Sequence variants of a nanobody against a bacterial nucleotidyltransferase domain

The target is a bacterial protein containing a polymerase beta nucleotidyltransferase domain. Its modelled binding site includes a cluster of aspartates, an exposed strand, an aromatic patch and a helix bearing both basic and hydrophobic side chains.

Target sequence: MLSDALQFSNELRNQISEALKPLHPDKVIIFGSHAWGQPTEDSDIDLYVVTQDDFVPSTWRQKRDIVRRISNQILDLRTRYPIDLLVHTRPMHREFIERRSSFARQIMSEGTRLL

Starting nanobody: EVQLVESGGGVVQPGGSLRLSCAASGFTLSSYPMYWYRQAAGIERELIASIKRTGRTFYVKSVKGRFTISRDNSENTMYLQMNSLRAEDTGLYYCAKQLEYFYYTAYPVSLSDLYWGQGTLVTVSS

The two are predicted to dock like this:
């Protein structure tokens, strides 16, 4: 068996990919310690998901509903792992990367893209 | 009324240390994800560190290993310990609170989803 961290990472990546494929997201990226750090069993799984939606949500409830759709699709994984989501529609993603923050750059350059 | 008051900024030489404080009132700090942002001259505020309700933390690469976010729930205060400071760390430092919370999001979707303190200036110069 390879290192436990490597095998855990590969299994986790596959489970996330298979769970989210039915929603046809534009991007699914793992960031944080599972992508560029030294994860522990207590580390959060940080996921960045770009949906195929072409609108900008205008209310808190609309933003919540976009995130909830992703969260519901990975419900089984959420019961086993502490998963944190950042979810953008296409236009939100474009604005996010155009701002060129260290956070956005690190996700895009050092994150692990799954879909 | 929600208030966030940052303090602890100042002038320090490269390699030095500073500890920033964010005193919160009007809400229980540990009930929300909390953030540190910084703003260098001429650019927009950017996330550098966060602490979740659970106490778990996140750092961007440029500060990981040098900065430590923590909180003291009895004082309703969040801290940012900044070590090994560099010139590029110069800027205004803000603490921020998520306006509305739901369980599966530890990151703000947009900057408009945050309530902000007024900022404390950190200058790293030789």
């Amino acid at each position: 068996m390879l290192s436990d961290a490597l095998q855990f990472s590969n299994e986790l990546r596959n489970q996330i990919s298979e769970a989210l494929k039915p929603l046809h997201p534009d991007k699914v990226i793992i960031f944080g310690s599972h992508a560029w750090g030294q994860p522990t069993e207590d580390s959060d799984i940080d996921l960045y998901v770009v949906t195929q939606d072409d609108f900008v949500p205008s209310t808190w409830r609309q933003k919540r509903d976009i995130v909830r759709r992703i969260s519901n699709q990975i419900l089984d994984l959420r019961t086993r792992y502490p998963i944190d989501l950042l979810v953008h529609t296409r236009p939100m993603h474009r604005e996010f990367i155009e701002r060129r923050s260290s956070f956005a750059r690190q996700i895009m350059s050092e994150g692990t893209r799954l879909l | 009324e929600v208030q966030l008051v940052e303090s602890g900024g100042g002038v320090v030489q490269p390699g030095g240390s500073l500890r920033l404080s964010c005193a919160a009132s009007g809400f229980t700090l540990s009930s929300y994800p909390m953030y540190w942002y910084r703003q260098a001259a001429g650019i927009e505020r950017e996330l550098i560190a966060s602490i979740k309700r659970t106490g778990r933390t996140f750092y961007v690469k440029s500060v990981k290993g040098r900065f430590t976010i923590s909180r003291d729930n009895s004082e309703n205060t969040m801290y940012l310990q900044m070590n090994s400071l560099r010139a590029e760390d110069t800027g205004l430092y803000y603490c921020a609170k998520q306006l509305e919370y739901f369980y599966y999001t530890a990151y703000p979707v947009s900057l408009s989803d945050l309530y902000w303190g007024q900022g404390t200036l950190v200058t790293v110069s030789s």

All structures here are computed, and the effect of each mutation is judged from a predicted interface rather than measured. Numbering runs sequentially along each chain, not by an antibody scheme.

The nanobody reaches the target through CDR2, CDR3 and part of its framework. Each mutant is built on and compared with the parent sequence, the best design so far.

Arg56Lys/Glu100Tyr/Phe102Asp alters an arginine touching target Asp42, Asp44 and Pro82, a glutamate against target Trp60, and a phenylalanine on target Trp60, Arg64 and Val67. Predicted binding is improved, and this becomes the parent sequence. Lys56 keeps the arginine's polar contacts, Tyr100 rests on Trp60, and Asp102 pairs with target Arg68. An aromatic partner may suit the tryptophan, though no single mutation can be credited.

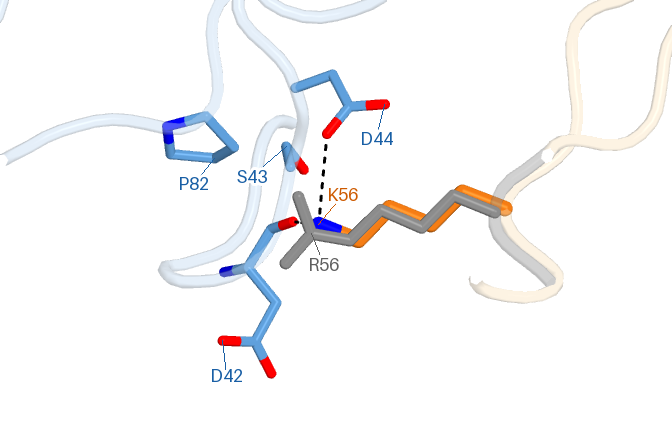
Arg56Lys near target Asp42, Asp44 and Pro82, with the old side chain gray, the new one orange and target residues blue. Dashes in these pictures mark polar contacts in a single prediction; a bond that most other predictions lack is treated as absent in the text.

Ala106Ser/Ser110Glu changes CDR3 where the alanine touches target Asp84 and the serine hydrogen-bonds to target Lys63. The mutant is a better predicted binder, and both mutations are carried forward. Ser106 hydrogen-bonds to Asp84 through backbone and side chain, while binder Glu110 forms a salt bridge with Lys63 and touches target Met92. These gains plausibly outweigh repulsion from nearby target Glu95.

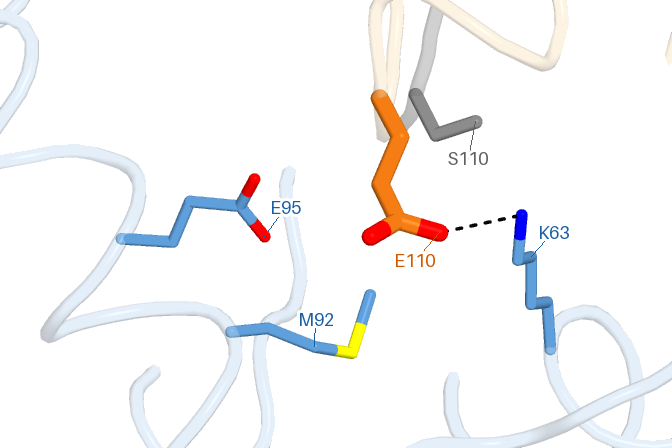
Ser110Glu with target Lys63, Met92 and Glu95.

Ser106Arg/Tyr107Lys replaces the serine bonded to target Asp84 and a tyrosine that lies among target Phe31, Leu86 and Phe103 and hydrogen-bonds to Asp46. Predicted binding is greatly reduced. No reliable binding arrangement emerges, so we can only suspect that the ring and the hydrogen bonds are missed.

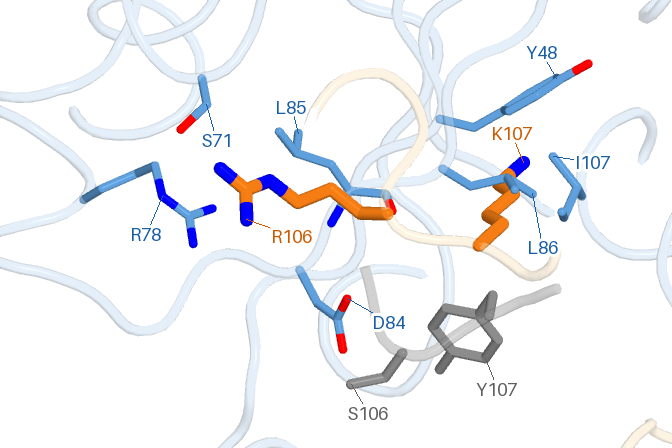
Ser106Arg/Tyr107Lys overlaid on the parent's pose, with target Arg78, Asp84, Leu85 and Leu86.

In Phe58Met/Tyr104Trp/Ser106Asp, the original phenylalanine contacts target Trp36 and Phe103, the tyrosine pairs backbones with target Leu85, and the serine bonds to Asp84. This is a much poorer predicted binder. Met58 retains only Phe103, Trp104 loses the backbone pairing, and Asp106 sits against Asp84, where like charges probably repel.

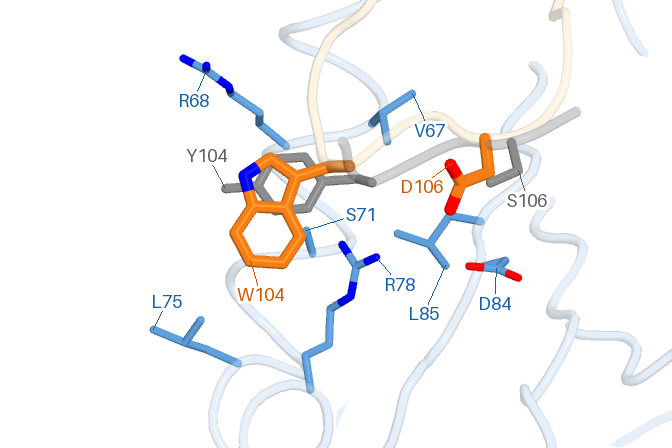
Tyr104Trp/Ser106Asp with target Ser71, Leu75, Arg78, Asp84 and Leu85.

Ser106Asp/Glu110Asp changes the partners of target Asp84 and Lys63. The pair is predicted to weaken binding sharply. Asp110 keeps the salt bridge but leaves target Met92, Asp106 again faces Asp84, and binder Tyr104 loses its backbone bond. Both Asp106 mutants thus suggest that an acid here disturbs pairing with the target strand.

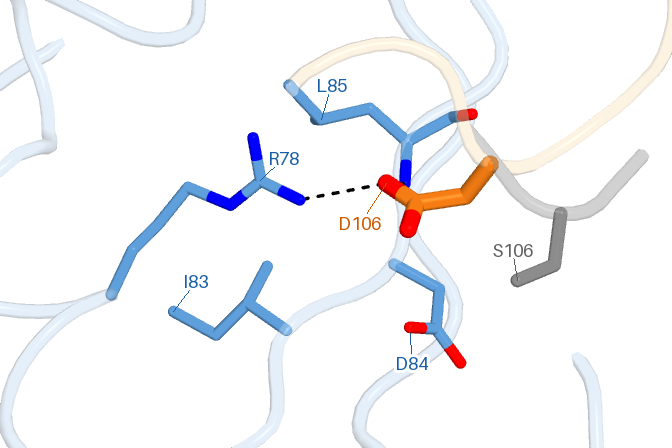
Ser106Asp with target Arg78, Ile83, Asp84 and Leu85.

Lys52Asn/Gln98Val replaces a CDR2 lysine bridging target Asp44, Asp46 and Asp84, and a CDR3 glutamine that grazes target Trp60. Predicted binding is essentially unchanged, and the parent sequence stays. Asn52 hydrogen-bonds to Asp44, and Val98 makes no lasting contact. Binder Lys56 picks up a salt bridge to Asp46, which may compensate for the missing charge.

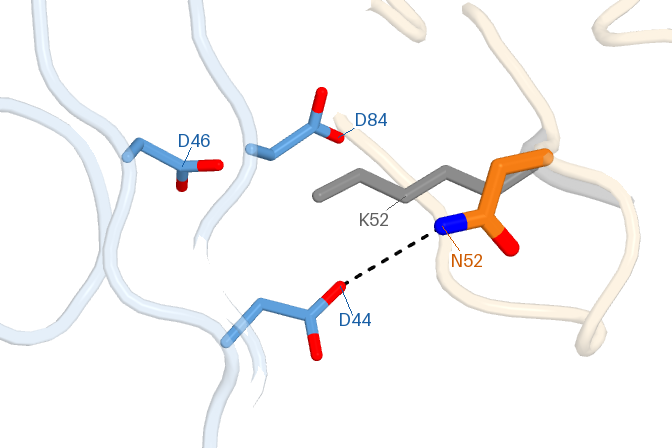
Lys52Asn with target Asp44, Asp46 and Asp84.

Ser106Arg/Val109Ala alters the serine at target Asp84 and a valine whose backbone bonds to target His88. Predicted binding falls steeply. Ala109 keeps that bond, and Arg106 reaches target Asp44, Asp46 and Asp84, but the serine's hydrogen bonds vanish and binder Lys52 loses Asp46. The arginine may be competing for an already occupied site.

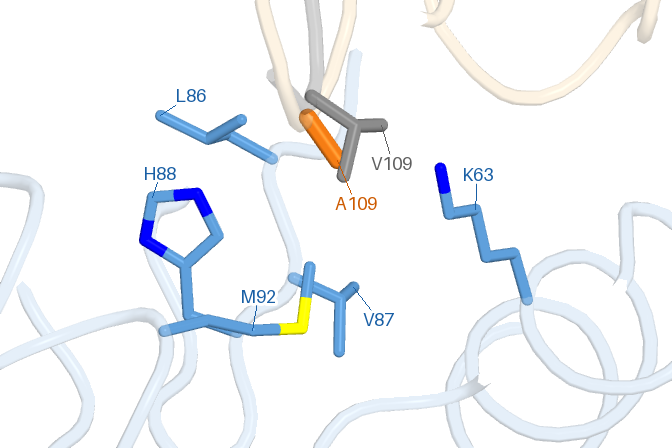
Val109Ala with target Lys63, His88 and Met92.

Tyr100Glu/Ser106Gly exchanges the ring on target Trp60 and the hydroxyl at target Asp84. The result is a far poorer predicted binder. Glu100 still touches Trp60, while Gly106 bonds to the backbone of target Leu85 and binder Thr105 loses its own bond there. Giving up the Asp84 hydrogen bonds is a likely cost, as is glycine's flexibility.

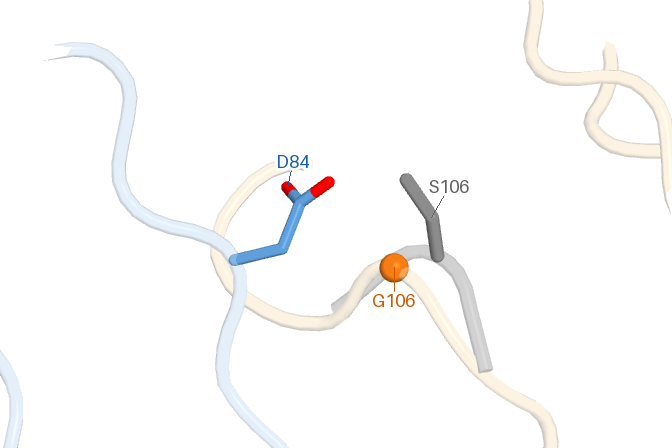
Ser106Gly with target Asp84.

Lys52Phe/Tyr107Met replaces the lysine at the target's aspartate cluster and the tyrosine that lies on the aromatic patch and bonds to target Asp46. Predicted binding is greatly reduced, with no dependable complex to inspect. Removing two polar partners of the cluster at once, along with the tyrosine ring, may be responsible.

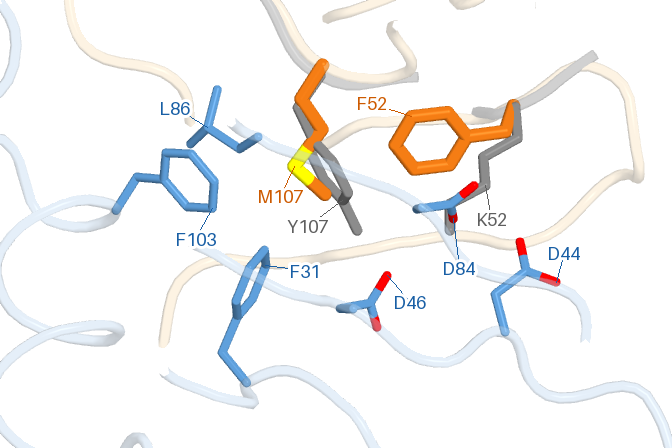
Lys52Phe/Tyr107Met with target Phe31, Asp44, Asp46, Asp84 and Phe103.

Lys56Arg/Tyr100Glu/Ser112Glu involves the lysine at target Asp42 and Asp44, the tyrosine on Trp60, and a CDR3 serine that brushes target Lys63. Predicted binding is strongly reduced. Arg56 adds packing, Glu100 stays on Trp60, and Glu112 finds no stable partner. Binder Lys52 loses its bridge to target Asp46, but the contacts do not clearly explain so large a drop.

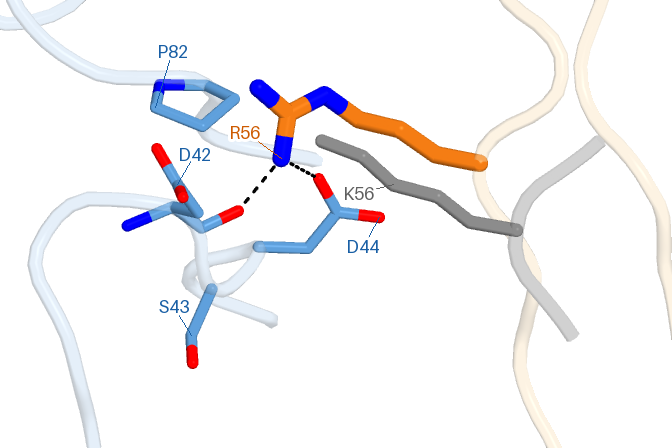
Lys56Arg with target Asp42, Ser43, Asp44 and Pro82.

Phe58Trp/Asp102Trp/Thr105Ile changes the ring on target Trp36 and Phe103, the aspartate against target Trp60 and Arg64, and a threonine bonded to the backbone of target Leu85. The combination is predicted to weaken binding markedly. Trp58 loses target Trp36, Trp102 lies along the target helix, and Ile105 cannot make threonine's hydrogen bond to Leu85. Binder Ser106 also loses its backbone bond to Asp84, so the added bulk may displace the loop.

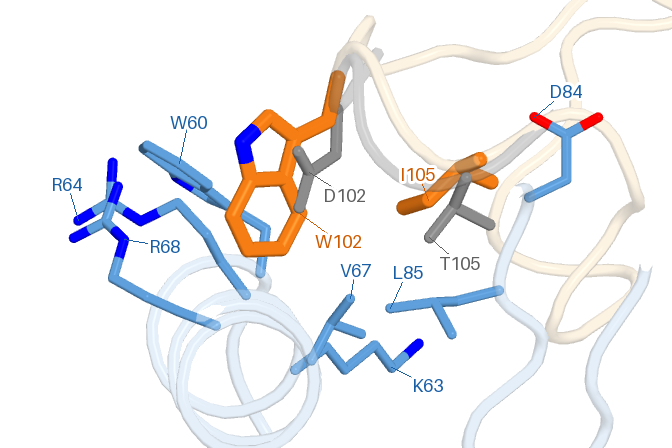
Asp102Trp/Thr105Ile with target Arg64, Val67, Arg68 and Leu85.

Gln98Pro/Asp102Phe replaces the glutamine skimming target Trp60 and the aspartate against target Trp60 and Arg64. Predicted binding is improved, making this the parent sequence. Phe102 lies across target Lys63, Arg64 and Val67, whose hydrocarbon portions can accommodate a ring. Pro98 has no persistent contact but may stiffen CDR3.

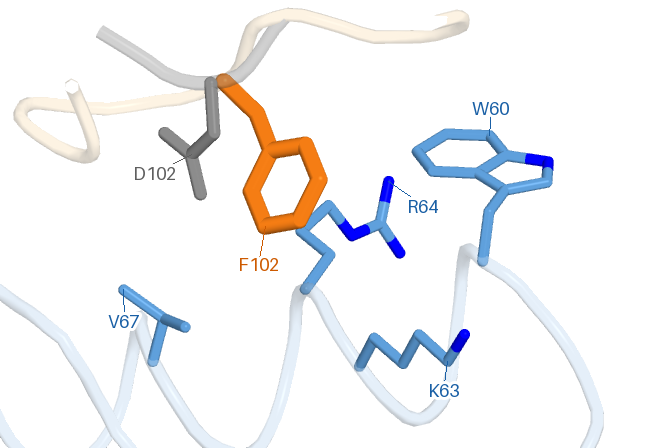
Asp102Phe with target Trp60, Lys63, Arg64 and Val67.

Phe58Ile/Val109Lys/Asp113Glu alters the ring on target Trp36 and Phe103, the valine at target His88, and an aspartate paired with target Lys63. This is a much poorer predicted binder. Ile58 shifts to target Phe31, and Lys109 loses the His88 bond. Glu113 keeps its salt bridge, but binder Glu110 loses Lys63, perhaps disturbed by the neighbouring positive charge.

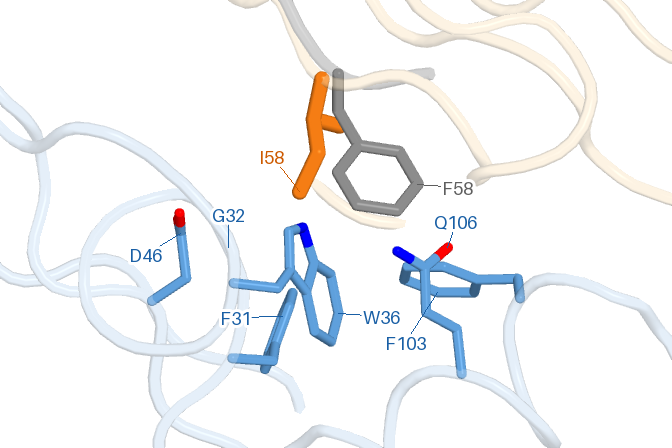
Phe58Ile with target Phe31, Trp36 and Phe103.

Lys52Asn/Thr105His/Tyr107Arg changes the lysine at the target aspartates, the threonine on target Val67 and Leu85, and the tyrosine on target Phe31 and Phe103. Predicted binding drops sharply, and the nanobody cannot be placed with confidence. Since Asn52 is tolerated in an earlier mutant, suspicion falls on the CDR3 mutations.

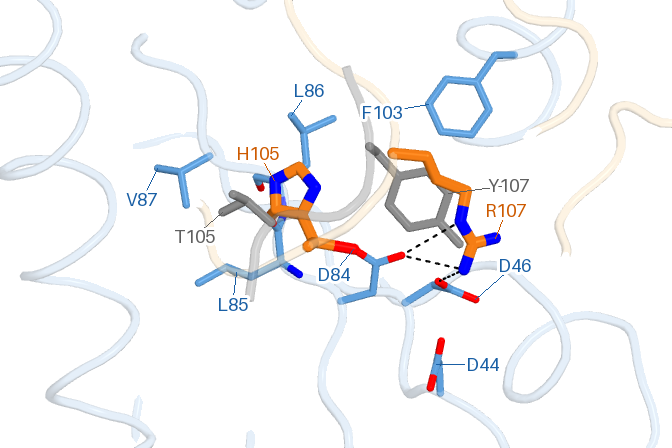
Thr105His/Tyr107Arg with target Asp46, Asp84, Leu85 and Phe103.

Tyr100Glu/Glu110Ser replaces the tyrosine on target Trp60 and the glutamate at target Lys63 and Met92. Predicted binding is about the same, and the parent sequence is kept. Glu100 still touches Trp60, while Ser110 has no regular partner. Neither replaced side chain appears essential in this background.

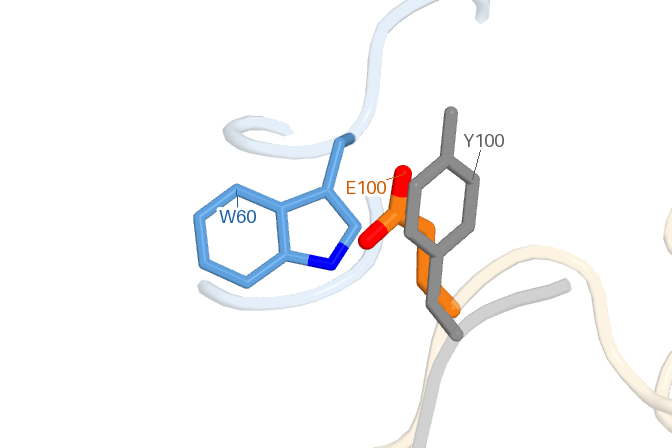
Tyr100Glu with target Trp60.

Lys56Arg/Phe102Asp changes the lysine at target Asp42 and Asp44 and the ring on the target helix. Predicted binding is reduced. Arg56 reproduces the lysine's contacts, whereas Asp102 hardly reaches the helix and binder Thr105 loses its packing. Lost nonpolar contact may matter, but Phe102Asp also occurs in an improved mutant, so the background or Arg56 may contribute.

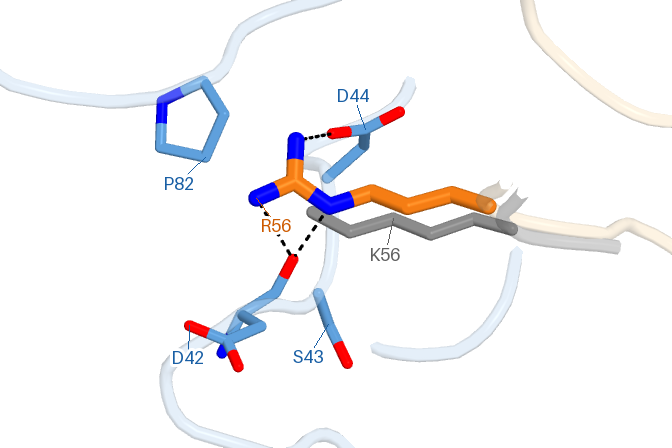
Lys56Arg beside target Asp42, Asp44 and Pro82.

The best design is the starting nanobody with Arg56Lys/Gln98Pro/Glu100Tyr/Ala106Ser/Ser110Glu. It is a far better predicted binder than the start, with a confidently modelled interface.

Final sequence: EVQLVESGGGVVQPGGSLRLSCAASGFTLSSYPMYWYRQAAGIERELIASIKRTGKTFYVKSVKGRFTISRDNSENTMYLQMNSLRAEDTGLYYCAKPLYYFYYTSYPVELSDLYWGQGTLVTVSS

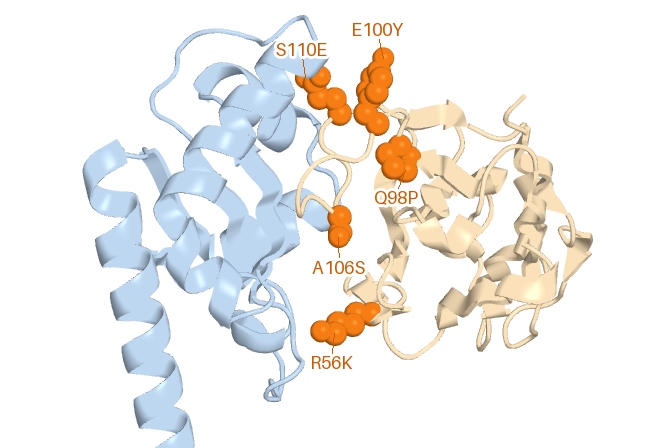
The final complex, with the target pale blue, the binder pale orange and side chains that differ from the start as orange spheres.

Because every mutant combines mutations, preferences at single positions remain inferences. The predictions favor a CDR3 that follows the target strand through binder Tyr104 and Thr105, with a small hydrogen-bonding serine at 106 and a tyrosine at 107 joining the aromatic patch to target Asp46. They also favor binder Phe58 on that patch, lysines at 52 and 56 facing the aspartates, Phe102 on the helix in company with Pro98, valine at 109, and an acid near target Lys63. Binder positions 52, 100 and 110 show some latitude. The predictions argue against a charge or glycine at binder position 106, and against replacing Tyr107 or Phe58.